Client: My target is D-alanyl-D-alanine dipeptidase from a Verrucomicrobiota bacterium: MSRHLSLTIIFTAAMWTLETAQAANPQLVDIAMVDPTIVIDLRYATEHNVTGHALYPPGMRALVLPTVAQQLAGAQNYLKQFRYRLKIWDAYRPKEAQESLWKYASKDQYVANPEKGFGSMHSYGVSVDATLVDDWSQDASMPTKFDEFTPQAMLRYAGRDPLVKQHLTLLQVAMSRNNFYGLRVEWWHFTTADWKKYVPYWEDKQMSQTGESPSPKS

The starting minibinder is: MTEEEIKEKILKENPDIKKVEVEIIEQPEADLLIIILDETFKASNGQPIVMLQYIDDDDSLTGHSINVAGDDGIEATLTQDSDGNITITVT

Backbone model:
Amino acid sequence: MSRHLSLTIIFTAAMWTLETAQAANPQLVDIAMVDPTIVIDLRYATEHNVTGHALYPPGMRALVLPTVAQQLAGAQNYLKQFRYRLKIWDAYRPKEAQESLWKYASKDQYVANPEKGFGSMHSYGVSVDATLVDDWSQDASMPTKFDEFTPQAMLRYAGRDPLVKQHLTLLQVAMSRNNFYGLRVEWWHFTTADWKKYVPYWEDKQMSQTGESPSPKS
Amino acid sequence: MTEEEIKEKILKENPDIKKVEVEIIEQPEADLLIIILDETFKASNGQPIVMLQYIDDDDSLTGHSINVAGDDGIEATLTQDSDGNITITVT
Repeated sequence: MSRHLSLTIIFTAAMWTLETAQAANPQLVDIAMVDPTIVIDLRYATEHNVTGHALYPPGMRALVLPTVAQQLAGAQNYLKQFRYRLKIWDAYRPKEAQESLWKYASKDQYVANPEKGFGSMHSYGVSVDATLVDDWSQDASMPTKFDEFTPQAMLRYAGRDPLVKQHLTLLQVAMSRNNFYGLRVEWWHFTTADWKKYVPYWEDKQMSQTGESPSPKS
Repeated sequence: MTEEEIKEKILKENPDIKKVEVEIIEQPEADLLIIILDETFKASNGQPIVMLQYIDDDDSLTGHSINVAGDDGIEATLTQDSDGNITITVT
């Protein structure tokens, strides 16, 4: 009886995932195609994350808006002068994956509810979660691991480790000089300063509520 | 203070610093002050010393410490006294 069925299912699932993500977000580009020296290690494509489970199907690409990809390439160029490179832990997060993450971590209040407000900035292709690697592609020491939602994950490092201070400083300088905003409570999270151009209806919502220009939220 | 005002004050008040790059970058909760020291203070690996300071709403540079970037074992700090004088110390 047919062994071809198993291959067909795997091939169809991989094709469906890539085509569905691209079709739903036709403006997104693959970070690695824009700058192949940027290291991709999508944590939600594996079990190595806060949920302990893969939230992405095999073959998920690190997708962002084209302008965000160019900003990342600029940050990468800056970091190379110090013999570091970016490693991307997350990028575009489909709404389905955001719903799964929210279900596992909703009690911690760090994960955006996909049905409230703007949802996650990751779902608009405007944000990345990033760290540094050295010339040997080894992770630079940082205050916490990925998606550790604790006070130690603050962008403003209060510890005394000189290497962590150095790595966080370089990351923040590289990203901020390339038009990214950091997030106070997640040292790895960066959003393009231009996010308001790409998040629908934010002006109408904020102006009807306060009449003032708001800060971006994660 | 503007970037140029900070740069002029640093050069005037820290005679061992011959050149400095100063950049203020807007961020949602606190602006970033980035200071890059010239080659006089380069790390042993030839990388420049890059300093990062947050500028909080209630106080400019007074009493804030600076994150150090560059060679391991180099620390750079910026302090500002009550008269507004800026001291950069590299150790």

Where do they meet?

Consultant: The target offers helical faces around Phe82 and from Lys165 to Arg177, a strand at Phe180 to Gly182, and loops bearing Arg156 and Arg184. All structures and binding verdicts here come from modelling, not measurement. Each mutant is built on the incumbent, the best binder so far, and compared with it.

Client: Binder Ile25, on the first strand, rests against target Ser176 and Arg177. What about isoleucine 25 to leucine?

Consultant: It is a poorer predicted binder. Leucine reaches the same residues, so the contacts don't explain the drop, though isoleucine's branching generally suits strands better.

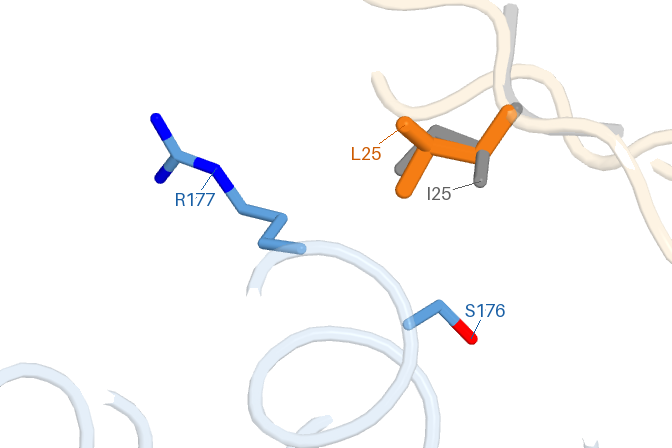
Isoleucine 25 to leucine beside Ser176 and Arg177, with the old side chain gray, the new one orange and target residues blue. Throughout, dashed lines are the polar contacts of just the one model drawn; the discussion ignores those that don't recur across predictions.

Client: Proline 28 to valine? That loop proline lies against target Tyr181.

Consultant: This is expected to hurt badly, and no reliable binding pose emerges. Proline's rigid ring probably shapes the loop for meeting the tyrosine.

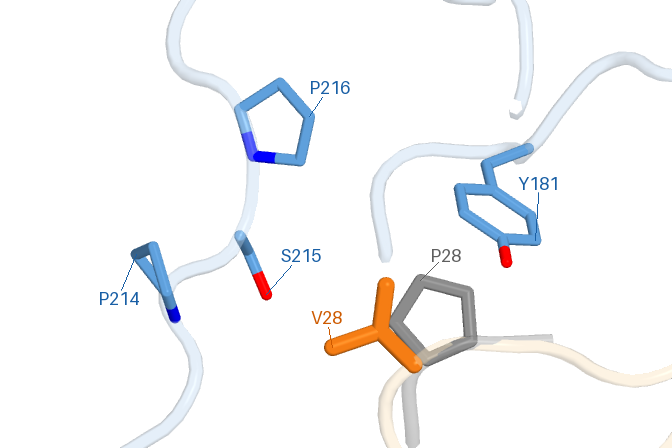
Proline 28 to valine, with target Tyr181 and Pro214 to Pro216.

Client: Take glutamate 23 to glutamine, leucine 32 to glutamate and leucine 52 to phenylalanine together. All are strand positions: Glu23 forms a salt bridge with target Arg177, Leu32 grazes Ser176, and Leu52 sits against Thr169, Gln172 and Val173.

Consultant: The mutant underperforms severely in silico, with no dependable pose. A bulky ring or a new charge against the helix could be responsible, but the combination hides which.

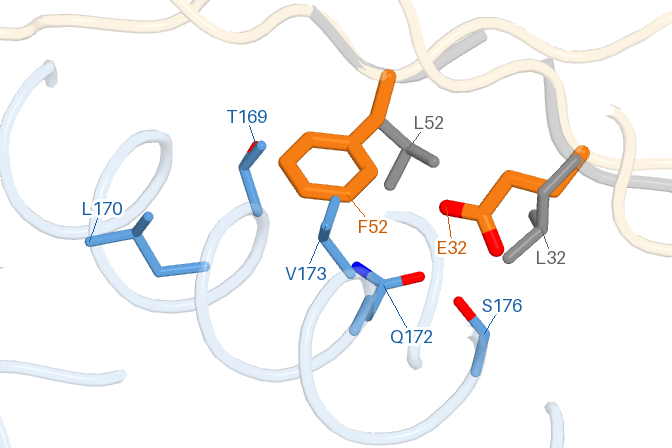
Leucine 52 to phenylalanine and leucine 32 to glutamate, near target Thr169, Gln172, Val173 and Ser176.

Client: And glutamate 23 to glutamine alone, at that salt bridge?

Consultant: Predicted binding is about level, so the incumbent stays. Gln23 hydrogen-bonds to target Arg177 while binder Glu21 takes over the salt bridge, apparently compensating. This mutation alone therefore doesn't account for the previous result.

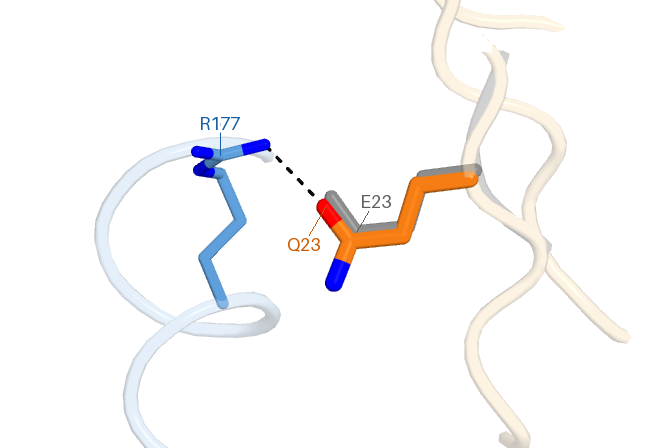
Glutamate 23 to glutamine beside target Arg177.

Client: Consider leucine 52 to arginine, asparagine 67 to proline and valine 68 to tyrosine. Leu52 has those helix contacts, while the two loop residues skim target Lys165 and Thr169, with Val68 also near Gln166.

Consultant: That is a far poorer predicted binder, which the model cannot place with confidence. Arginine may be hard to bury against the helix, or proline may distort the loop; neither is tested separately.

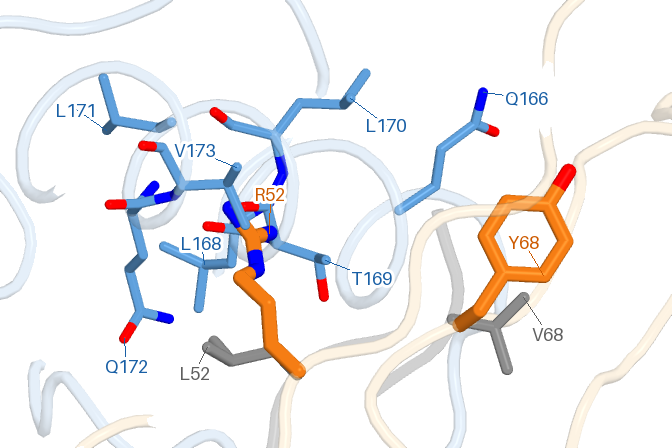
Leucine 52 to arginine and valine 68 to tyrosine, with target Gln166 and Leu168 to Val173.

Client: Loop residue Gln27 hydrogen-bonds to the backbone of target Phe180 and Gly182 and leans on Tyr181. How does glutamine 27 to tyrosine fare?

Consultant: It underperforms heavily in silico and finds no convincing pose. Glutamine's slim amide both donates and accepts hydrogen bonds, and a large ring probably cannot reproduce that fit to the exposed backbone.

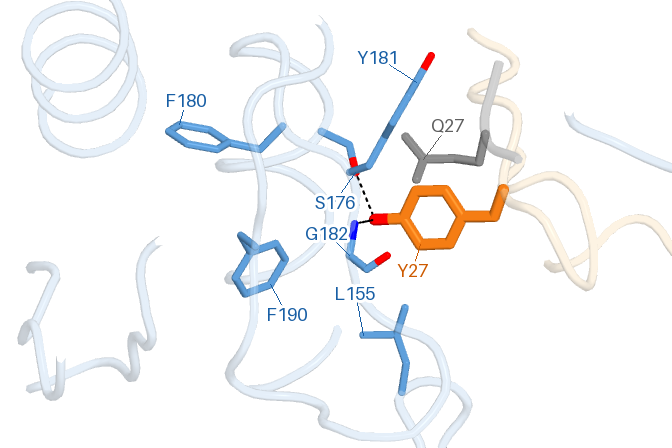
Glutamine 27 to tyrosine, with target Phe180, Tyr181 and Gly182.

Client: Glutamate 29 to leucine? In the same loop, Glu29 lies along target Arg184 and pairs with its charge.

Consultant: Expect it to hurt greatly; the modelled placement becomes unreliable. Leucine offers arginine no negative charge, which suggests this spot prefers an acid.

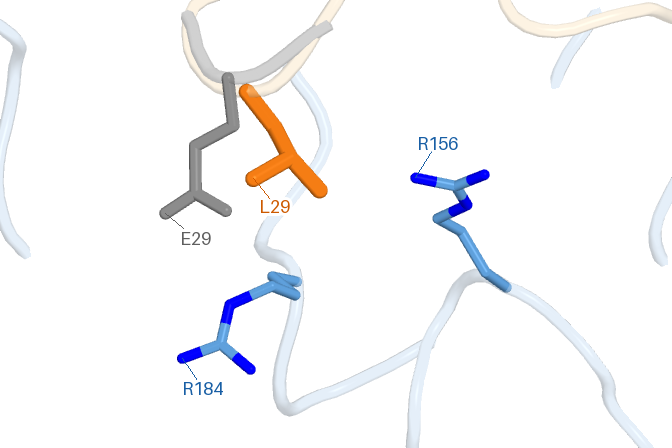
Glutamate 29 to leucine, near target Arg156 and Arg184.

Client: Ile36, on the second strand, only brushes target Tyr78 and Arg177. What does isoleucine 36 to methionine do?

Consultant: It makes little difference in silico and isn't kept. Methionine reaches Tyr78 and binder Glu23 settles against Arg177, but binder Gly70 loses its backbone hydrogen bond to target Gln166. The changes may cancel.

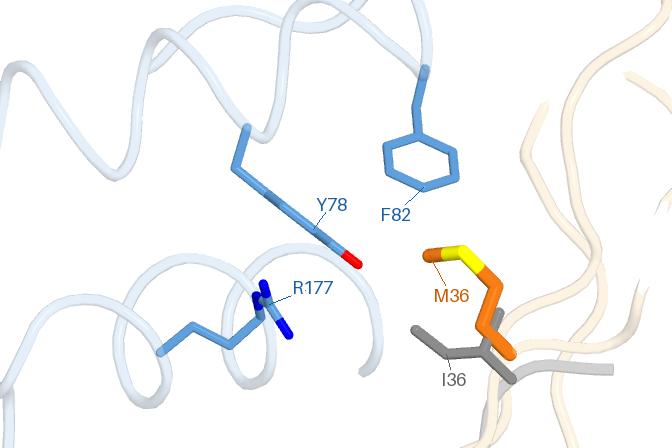
Isoleucine 36 to methionine, with target Tyr78, Phe82 and Arg177.

Client: Suppose we combine glutamate 26 to aspartate, glutamine 27 to threonine and aspartate 71 to serine. Among these loop residues, Glu26 grazes target Tyr181, Gln27 holds the target backbone, and Asp71 has no lasting contact.

Consultant: The result is a much poorer predicted binder, without a trustworthy pose. Threonine may be too short for Gln27's hydrogen bonds, though the other mutations could contribute.

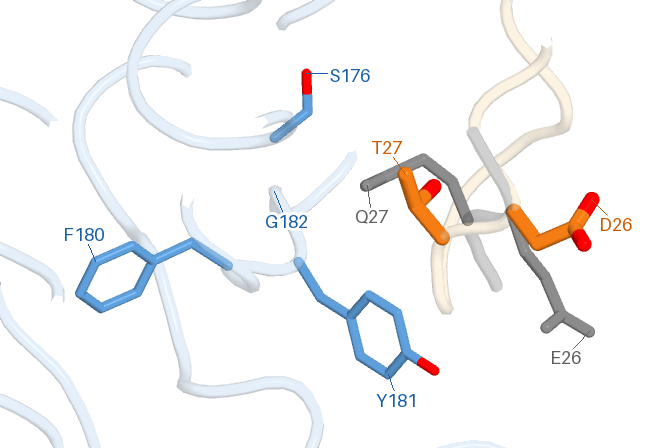
Glutamine 27 to threonine and glutamate 26 to aspartate, near target Ser176 and Phe180 to Gly182.

Client: Glutamine 47 to alanine? This loop glutamine touches target Phe82 and hydrogen-bonds to its backbone.

Consultant: That is a better predicted binder and becomes the incumbent. Alanine gives up the hydrogen bond but still meets Phe82, and binder Pro48 now reaches target Gln81. The smaller side chain plausibly lets the loop nestle closer.

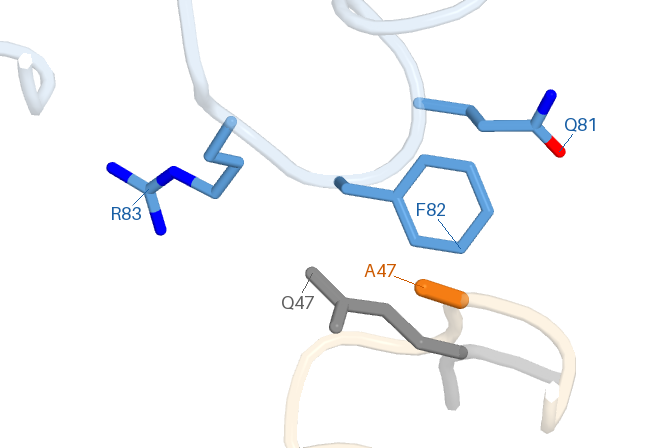
Glutamine 47 to alanine, with target Gln81, Phe82 and Arg83.

Client: With Ala47 in place, try glutamate 23 to glutamine, leucine 32 to lysine and aspartate 71 to tyrosine. Glu23 lies against target Arg177 in a salt bridge, while Leu32 and Asp71 just brush Ser176 and Gln166, respectively.

Consultant: In silico it underperforms drastically, and its pose is uncertain. Gln23 was tolerated alone earlier, so suspicion falls on the others. Lysine could be unwelcome near the target's arginines, but that remains a guess.

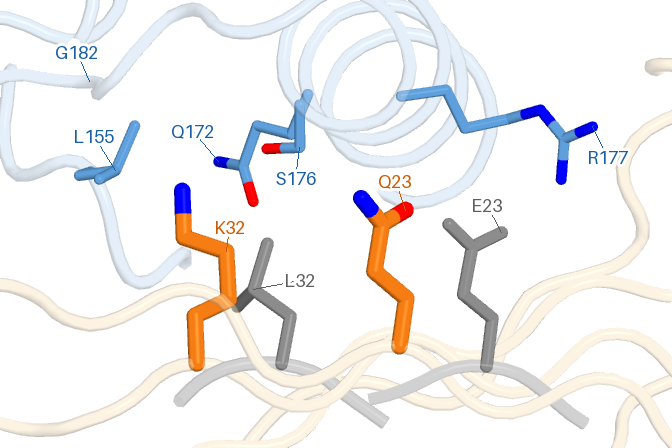
Glutamate 23 to glutamine and leucine 32 to lysine, with target Gln172, Ser176 and Arg177.

Client: What about isoleucine 25 to glutamate, where the isoleucine meets target Ser176 and Arg177?

Consultant: It is expected to hurt a great deal, leaving no credible pose. Despite the nearby positive charge, this position seems to need nonpolar packing, with isoleucine's shape preferred over leucine's.

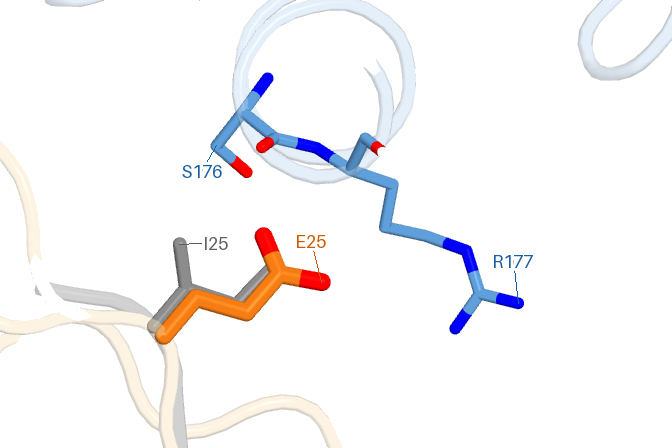
Isoleucine 25 to glutamate beside target Ser176 and Arg177.

Client: Tyr54, on the third strand, lies against target Arg156 and hydrogen-bonds to Gln172. And tyrosine 54 to valine?

Consultant: A far poorer predicted binder. Valine loses those contacts and touches target Leu155 instead. Binder Glu29 gains a hydrogen bond to Arg184's backbone, but Gln27 loses its bond to Gly182. Tyrosine's ring and hydroxyl likely supply a reach that valine lacks.

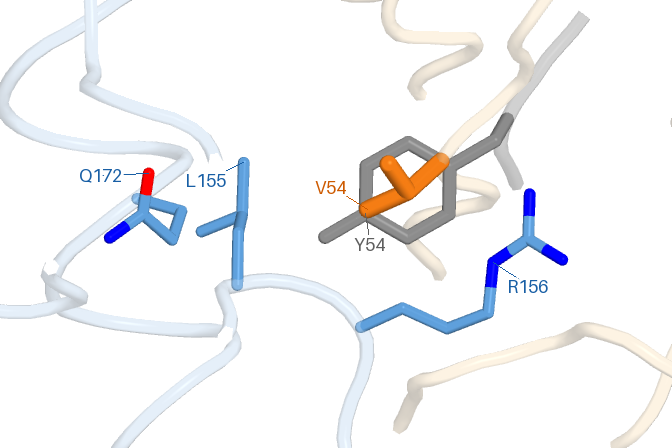
Tyrosine 54 to valine, with target Leu155, Arg156 and Gln172.

Client: How about glutamate 29 to aspartate, isoleucine 36 to threonine and histidine 64 to asparagine? Glu29 rests on target Arg184, Ile36 skims Tyr78 and Arg177, and loop residue His64 makes no stable contact.

Consultant: This mutant outperforms the incumbent in silico, so all three carry forward. Asp29 keeps an acid against Arg184, Thr36 has no persistent contact, and Asn64 grazes target Tyr157 and Lys165. Binder Thr62 gains a hydrogen bond to target Arg156, which may help, but no single mutation can be credited.

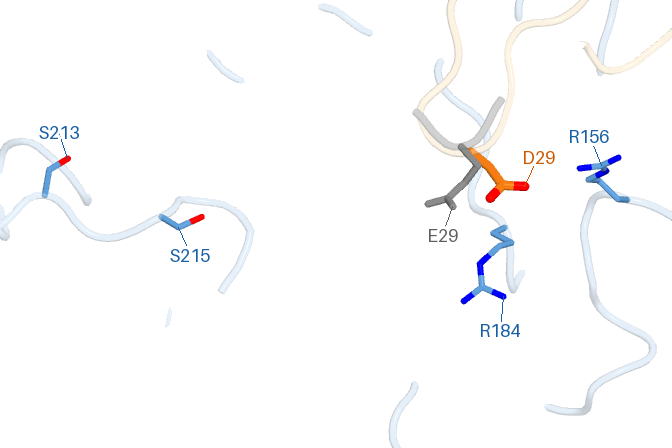
Glutamate 29 to aspartate, with target Arg156, Arg184, Ser213 and Ser215.

Client: Then asparagine 64 to aspartate, given its light contact with target Tyr157 and Lys165?

Consultant: Predicted binding hardly moves, and Asn64 stays. Aspartate packs against Lys165 and forms a salt bridge, but the cost of shedding water may offset that pairing.

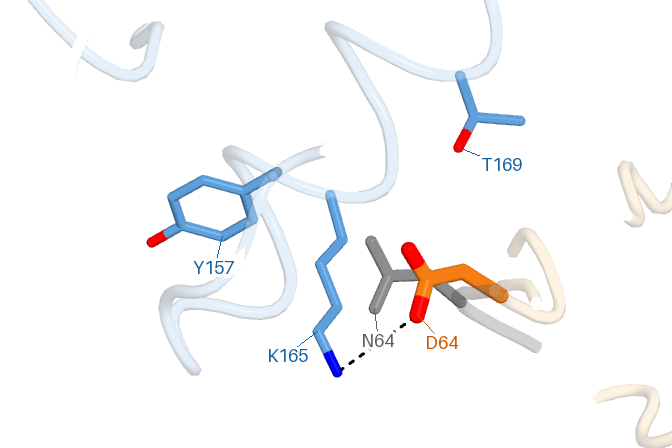
Asparagine 64 to aspartate, with target Tyr157, Lys165 and Thr169.

Client: Glutamate 23 to isoleucine, at the salt bridge to target Arg177?

Consultant: It is expected neither to help nor to hurt, so the incumbent stands. Isoleucine scarcely reaches Arg177, and binder Glu21 again steps in, probably compensating. Binder Asn67 gains packing on target Lys165 and a hydrogen bond to Thr169, while Thr62 loses its bond to Arg156.

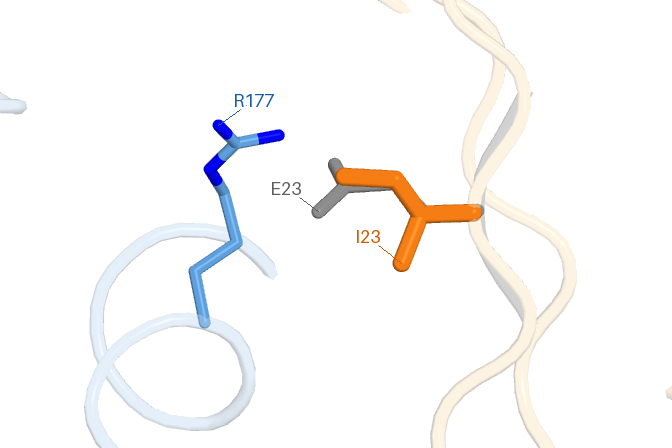
Glutamate 23 to isoleucine beside target Arg177.

Client: Binder Val68 now nestles against target Phe82, Gln166 and Leu170. What of valine 68 to phenylalanine?

Consultant: The two perform about equally in silico, and valine is retained. Phenylalanine keeps only the Gln166 contact; the contacts don't explain why that costs so little.

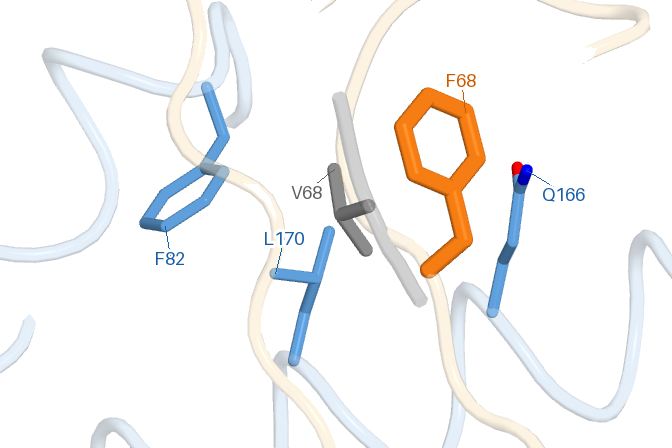
Valine 68 to phenylalanine, with target Phe82, Gln166 and Leu170.

Client: Which design comes out best overall?

Consultant: The one carrying Asp29, Thr36, Ala47 and Asn64, a far better predicted binder than the start, with a confidently modelled interface: MTEEEIKEKILKENPDIKKVEVEIIEQPDADLLIITLDETFKASNGAPIVMLQYIDDDDSLTGNSINVAGDDGIEATLTQDSDGNITITVT

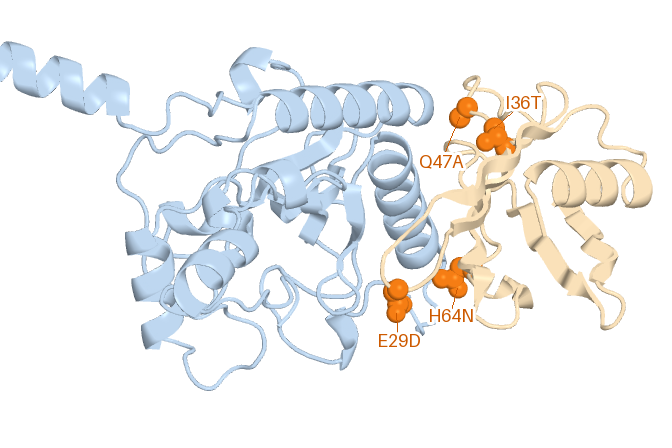
The final complex, with the target pale blue, the binder pale orange and side chains that differ from the start as orange spheres.

Client: So what does this target want from a binder?

Consultant: The predictions favor a nonpolar face against its helices: binder Ile25 on target Ser176 and Arg177, with Ile34, Val50 and Leu52 around Val173, although those three are never changed alone. They favor small Ala47 beside Pro48 at target Phe82.

Around that face, they favor binder Gln27's amide on the target backbone, rigid Pro28 on Tyr181, an acid at position 29 beside Arg184, and Tyr54 spanning Arg156 and Gln172. Binder Asp56 and Thr62 add polar contacts to Arg156. Position 23 is forgiving, apparently because Glu21 can cover target Arg177, and the extra contacts from Met36 or Asp64 bring no predicted gain.

They argue against leucine or glutamate at binder position 25, leucine at 29, and replacing Gln27, Pro28 or Tyr54. Charges at 32, and bulk or charge at 52, also deserve caution, though that evidence comes only from combined mutations.